The binder covers one face of a β-sheet, together with its adjoining loops, on a bacterial UPF0033 domain-containing protein. This surface mixes hydrophobic side chains with acidic and basic ones, so a partner has both nonpolar patches to bury and charges to accommodate.

Target sequence: MAECFIDVLGDICPIPNLKVQAALKQINPGDRIVLVTDHSCTVTTLKEDMSRKRMVMEVEELDHGIWKIIIHKPV

Starting binder, a 117-residue nanobody: QLQLVESGGGLVQAGGSMRLSCAASGFSDTDIVGWHRQAPGKQRELVAKIYGDDTYYDDSVKGRFTISRDNTKNTVYLQMNSLKVEDTAVYYCAAFEHAGYDVEPYWGQGTQVTVSS

Modelled complex:
């Protein structure tokens, strides 16, 4: 399994969602996307999008107002 | 452990300029390095960052602030021009080191910038 790191610090919705969608098309099944954001709307909207696609998403707050998100592309 | 040391803050009159420096024990090209600021009663916000060859600026500072990196000195600079009272804040250097699925934040202790009218 490989990782795809996306820096979206400073990006506002929907830019992070668009970057995740593009990355999902480029990576292989079983690969993971790792991104970091400073916008809570990114966490909320990505959670909604990934739930709709039935994808597993993990969220960790690294510091106040900064989140790491891991998205798993299904095999 | 990455250590970050900020310098260059202080008091300046509106319309003035100031340059902040962030010296590190070592930056990798894959580190996301930047400046955040926190004004009294507000949440900390990203001001500018550099990641590889890509730069980012908050809309409130575009055209006035410039972030740059000197890899030979492991130092990142924030040149702040046309300063406004609204720029008054504690400015923090930050680095986000990533390897695999791990992301590790490192913060400096902050330097006060005060812009008087």
């Amino acid at each position: 399994m490989a990782e795809c790191f996306i820096d979206v610090l400073g990006d506002i919705c929907p830019i992070p969602n668009l970057k995740v969608q593009a990355a999902l098309k480029q990576i292989n099944p079983g690969d993971r996307i790792v991104l970091v954001t400073d916008h809570s709307c990114t966490v909320t909207t990505l959670k909604e999008d990934m739930s709709r696609k039935r994808m597993v998403m993990e969220v960790e707050e690294l510091d106040h107002g900064i989140w790491k998100i891991i998205i798993h592309k299904p095999v | 452990q990455l250590q970050l040391v900020e310098s260059g803050g202080g008091l300046v009159q509106a319309g003035g300029s100031m340059r902040l420096s962030c010296a590190a024990s070592g930056f990798s090209d894959t580190d996301i390095v930047g400046w955040h600021r926190q004004a009294p009663g507000k949440q900390r916000e990203l001001v500018a960052k550099i990641y590889g060859d890509d730069t980012y600026y908050d809309d409130s500072v575009k055209g006035r602030f410039t972030i740059s990196r000197d890899n030979t000195k492991n130092t990142v600079y924030l040149q702040m021009n046309s300063l406004k009272v609204e720029d008054t804040a504690v400015y923090y250097c930050a680095a986000f080191e990533h390897a695999g699925y791990d992301v590790e934040p490192y913060w400096g202790q902050g330097t006060q910038v005060t812009v008087s009218s």

Residues are numbered sequentially along each chain, not by an antibody scheme. The binder's CDR1 and CDR2 meet target F5, D7, L9 and G10, while CDR3 reaches across the sheet to target V34, I66 and K68. Every structure described here, and every gain, loss or lack of change in binding, is computed rather than measured. Each mutant is made from the current lead, initially the starting binder, and compared with it.

K49Y replaces a CDR2 lysine that lies against target D7 and L9, forming a salt bridge with D7 and a hydrogen bond to the L9 backbone. For this mutant, predicted binding deteriorates sharply. No reliable binding pose emerges, probably because tyrosine is bulkier and cannot pair a positive charge with the aspartate.

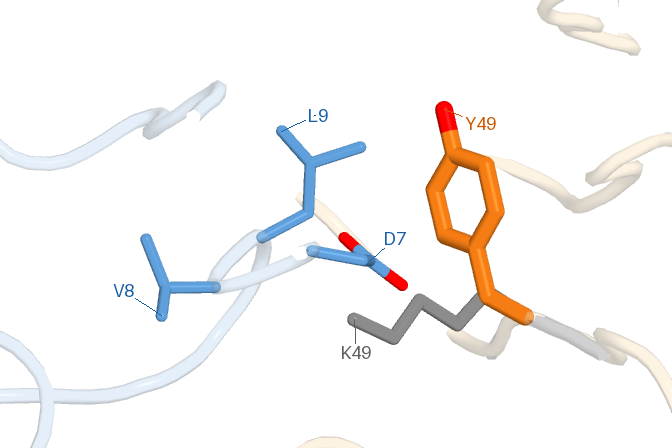
K49Y overlaid on the lead's pose near target D7, V8 and L9, with the old side chain gray, the new one orange and target residues blue. Dashes in these pictures mark polar contacts in a single prediction; the text goes by what most predictions agree on, which may be fewer bonds.

A99Y enlarges a CDR3 alanine that makes no steady contact with the target. Predicted affinity falls far below that of the current lead. The binder cannot be placed with confidence; lost contacts at this position offer no explanation, although a large ring might distort the loop.

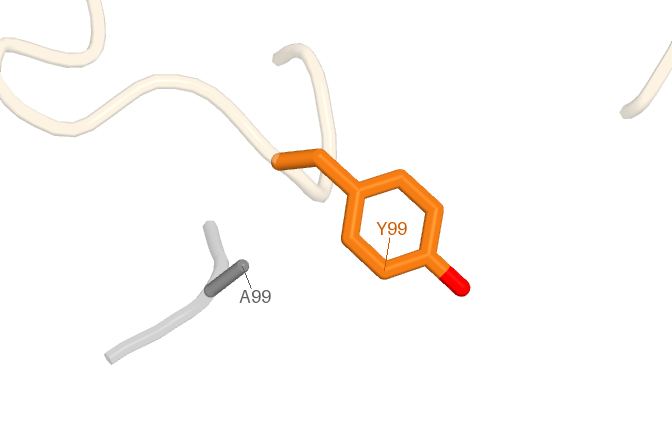
A99Y overlaid on the lead's pose, with no target residue close enough to draw.

H98Y changes the CDR3 histidine that rests against target F5. This mutant is expected to bind worse. Its pose is uncertain, and the longer tyrosine may fit less well beside F5 even though it preserves an aromatic ring.

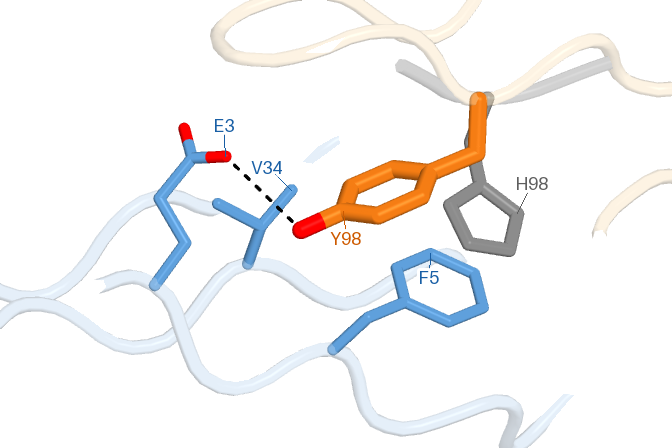
H98Y with target E3, F5 and V34.

F96E puts an acid in place of the CDR3 phenylalanine that packs against target L9 and I66. The computed affinity declines steeply. No convincing complex forms, plausibly because burying a carboxylate against two aliphatic side chains strips it of water without supplying a partner.

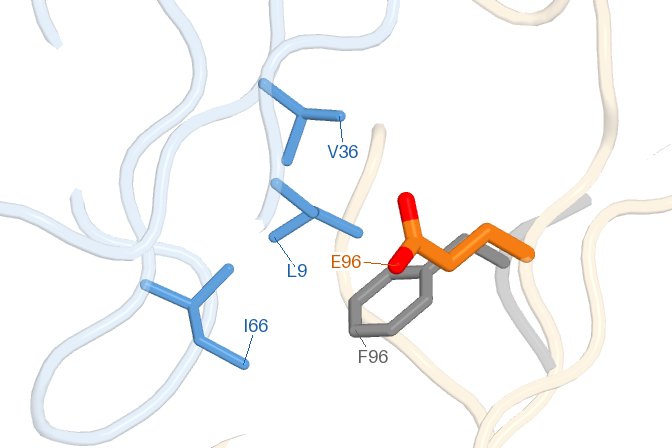
F96E overlaid on the lead's pose near target L9, V36 and I66.

F96N exchanges the same ring, which touches target L9 and I66, for a small neutral amide. In this binder, the mutation greatly reduces predicted binding. The pose is again unresolved, suggesting that the loss of nonpolar surface matters here even when no charge is introduced.

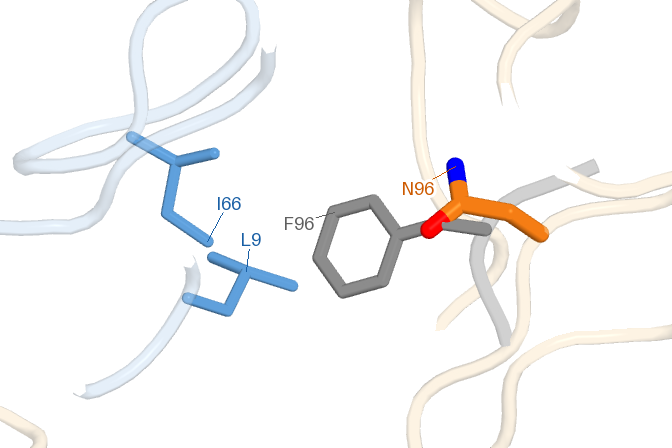
F96N overlaid on the lead's pose near target L9 and I66.

I32N alters the CDR1 isoleucine that sits against target F5, D7 and L9. With this mutation, the binder is expected to bind far worse. It has no well-defined position on the target. Asparagine is not much smaller than isoleucine, so its polarity beside F5 and L9 is the likelier cause.

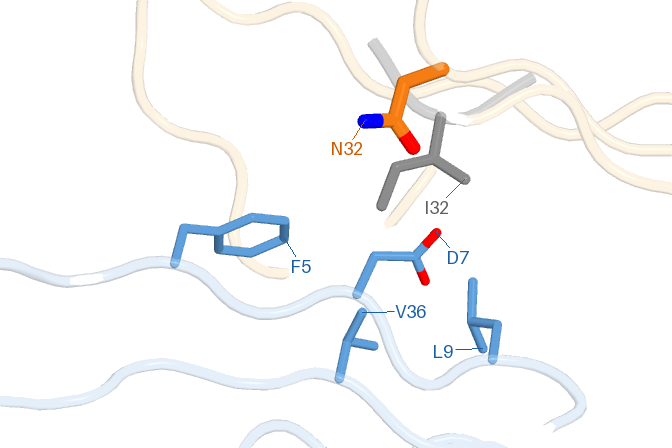
I32N overlaid on the lead's pose near target F5, D7, L9 and V36.

Y101I replaces a CDR3 tyrosine that contacts target E3, R32 and V34 and hydrogen-bonds through its backbone to target K68. Predicted binding improves greatly, and this mutant becomes the current lead. Isoleucine keeps all those contacts and adds target I70. A compact, branched side chain probably fits the aliphatic patch of V34 and I70 better than a flat ring does.

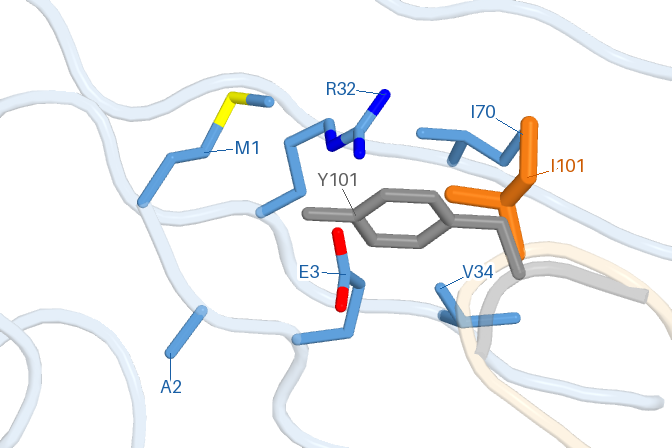
Y101I with target E3, R32, V34 and I70.

E97R reverses the charge of a CDR3 glutamate with no persistent target contact. Modelled affinity is greatly diminished relative to the current lead, and no dependable pose is found. The contacts do not explain this, though the glutamate might help hold the loop in shape.

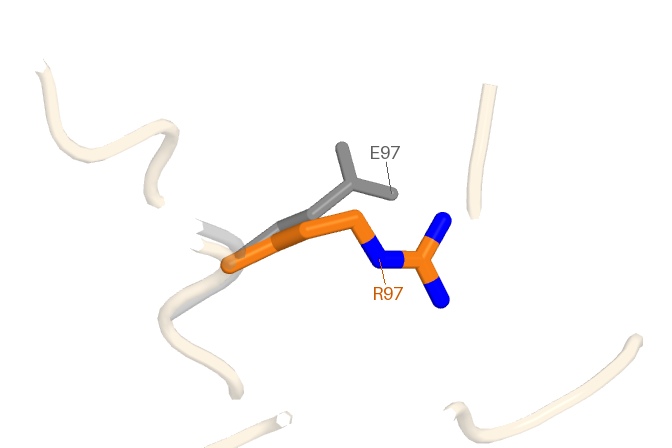
E97R overlaid on the lead's pose, with no target residue close enough to draw.

F96I substitutes a smaller hydrophobic side chain for the CDR3 ring that meets target L9 and I66. The mutant is predicted to bind much worse, and its placement is unreliable. In this background, hydrophobicity alone seems insufficient, and the ring's reach or shape may be needed.

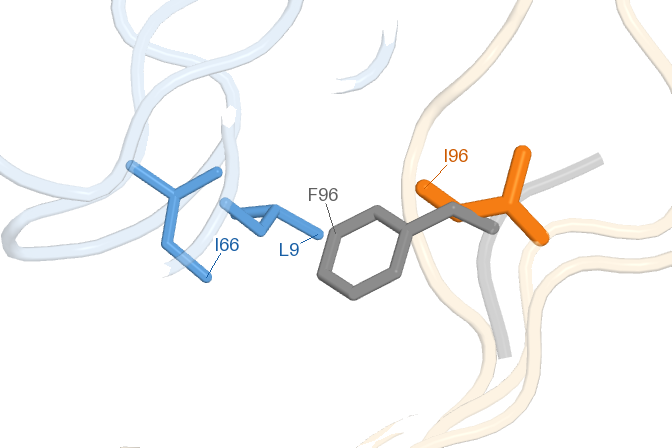
F96I overlaid on the lead's pose near target L9 and I66.

E104N neutralizes another CDR3 glutamate that lacks a steady target contact. The computed affinity improves, and the current lead now carries Y101I/E104N. The asparagine makes no lasting contact either, but binder V103 gains packing against target V36, while binder I32 loses target L9 and binder W107 loses target I66. The benefit therefore appears indirect, perhaps arising from a shift in the loop or from its reduced negative charge.

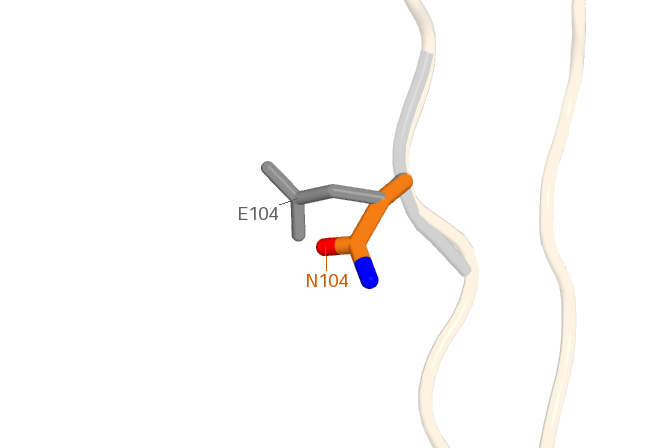
E104N, with no target residue close enough to draw.

F96I is now made in this lead, where the phenylalanine touches target L9, V36 and I66. Here the mutation leaves predicted binding about the same, and it is not carried forward. Isoleucine only grazes L9 and V36, while binder framework residues R44 and W107 gain contacts with target H64 that may compensate. The effect of a mutation can thus depend on the sequence around it.

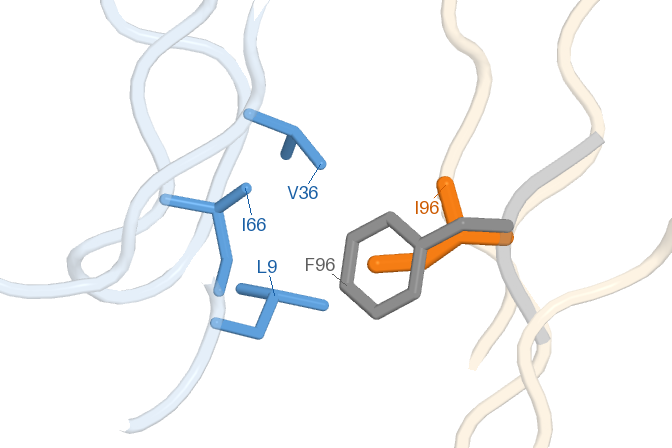
F96I with target L9, V36 and I66.

Y56W replaces a CDR2 tyrosine that lies against target G10 and hydrogen-bonds to its backbone. The resulting binder is expected to bind about equally well, so tyrosine stays. Tryptophan still covers G10 but lacks the hydrogen bond, and binder P105 loses contact with target L62. The broader ring may offset these losses.

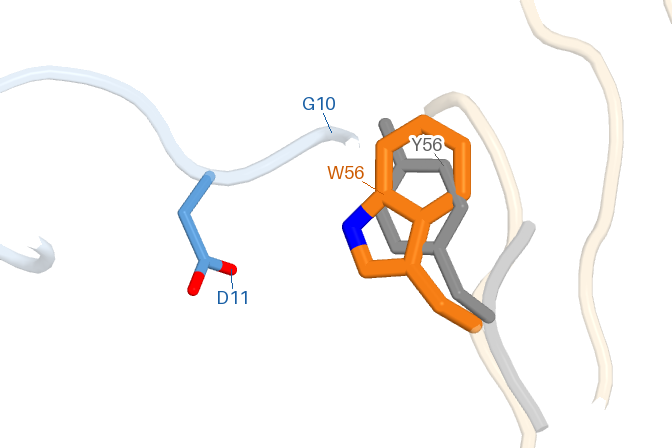
Y56W with target G10 and D11.

I32K introduces a positive charge at the CDR1 isoleucine, which now contacts target F5 and D7. Predicted binding deteriorates severely, and no trustworthy pose remains. Although D7 offers a possible charge partner, this result and I32N together suggest that the position needs a nonpolar side chain against F5.

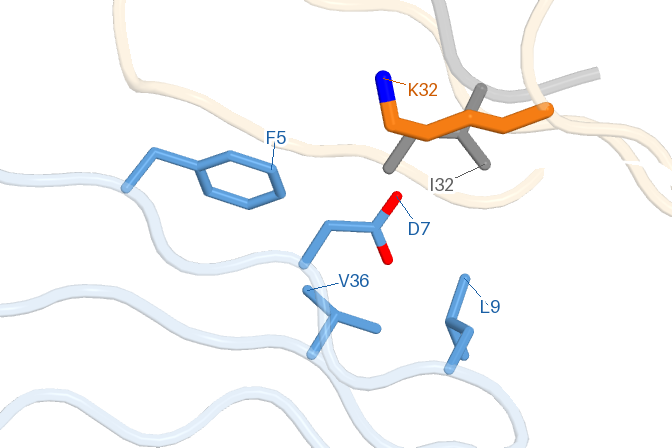
I32K with target F5, D7, L9 and V36.

Y51T shortens a CDR2 residue whose ring also packs against target F5 and D7. Predicted affinity improves, making Y51T/Y101I/E104N the current lead. Threonine merely brushes D7, so added contacts cannot account for the gain. Removing the ring may relieve crowding, or the β-branched threonine may better suit the local backbone.

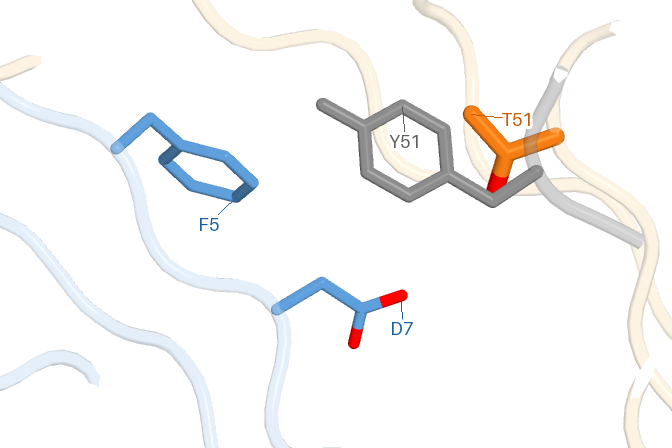
Y51T with target F5 and D7.

G100T adds a side chain to a CDR3 glycine that lightly touches target E3 and V34. This mutant is computed to bind far worse. Threonine makes no steady contact, and binder V103 loses target L62. Binder R44 trades its salt bridge with target D63 for a hydrogen bond and packing with target H64, which binder W107 also meets. Glycine probably permits a turn or a close approach that threonine cannot.

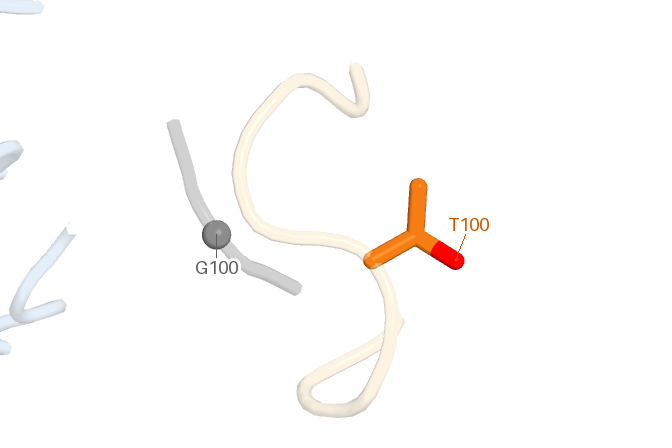
G100T with the earlier binder overlaid on the mutant's pose and no target residue close enough to draw.

I101M places a flexible, unbranched side chain where the CDR3 isoleucine contacts target E3, R32, V34 and I70. The predicted affinity holds roughly steady, and isoleucine is kept. Methionine loses V34 but retains the other contacts and the backbone hydrogen bond to target K68. Both residues reach I70, which the original tyrosine does not, and this may explain their similar behavior.

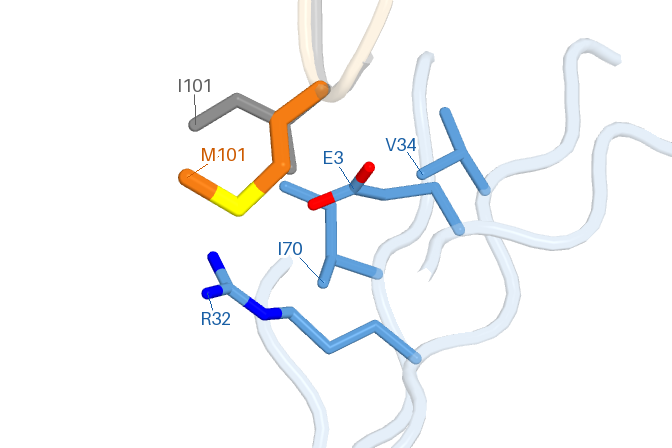
I101M with target E3, R32, V34 and I70.

F96I is tested with Y51T also present, in a lead whose phenylalanine packs against target L9 and I66. In this binder, the mutation does not appreciably alter predicted binding, and phenylalanine is retained. Isoleucine makes only glancing contact with target L9, V36 and I66. Binder R44 loses its salt bridge to target D63, but R44 and W107 gain target H64, and W107 regains I66, possibly balancing the loss.

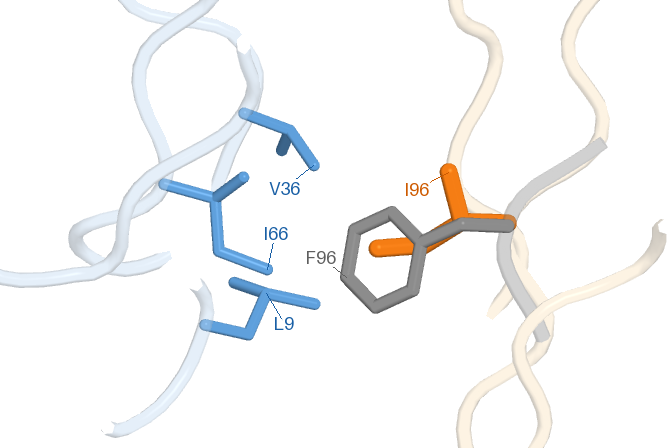
F96I with target L9, V36 and I66.

The best design overall is Y51T/Y101I/E104N, which is predicted to bind far better than the starting binder and has a confidently modelled interface.

Its sequence: QLQLVESGGGLVQAGGSMRLSCAASGFSDTDIVGWHRQAPGKQRELVAKITGDDTYYDDSVKGRFTISRDNTKNTVYLQMNSLKVEDTAVYYCAAFEHAGIDVNPYWGQGTQVTVSS

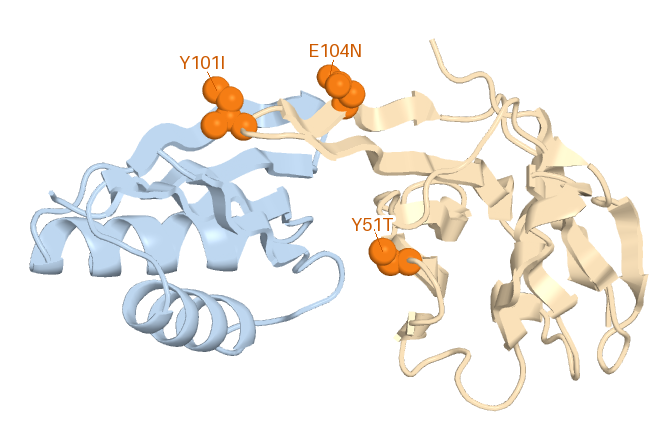
The whole complex, with the target pale blue, the binder pale orange and the side chains of Y51T/Y101I/E104N as orange spheres.

Against this target, the predictions favor nonpolar packing across the sheet, supported by a few polar anchors. Binder position 101 is best served by isoleucine or methionine reaching target I70, with its backbone bonded to target K68, while binder V103 covers target V36 and L62. Position 32 favors a hydrophobic residue against target F5, and position 98 favors histidine over tyrosine. At position 96, phenylalanine is the dependable partner for target L9 and I66; isoleucine is tolerated only in the leads carrying E104N. Binder K49 supplies the positive charge for target D7, and framework residues R44 and W107 engage target D63, although neither is tested by mutation. Either tyrosine or tryptophan at position 56 can cover target G10.

The predictions also favor the smaller threonine at binder position 51 and neutral asparagine at 104. They argue against polar or charged side chains at 32 and 96, tyrosine at 49, charge reversal at 97, and added bulk at 99 and 100, where residues that scarcely meet the target may set the shape of the loop that does.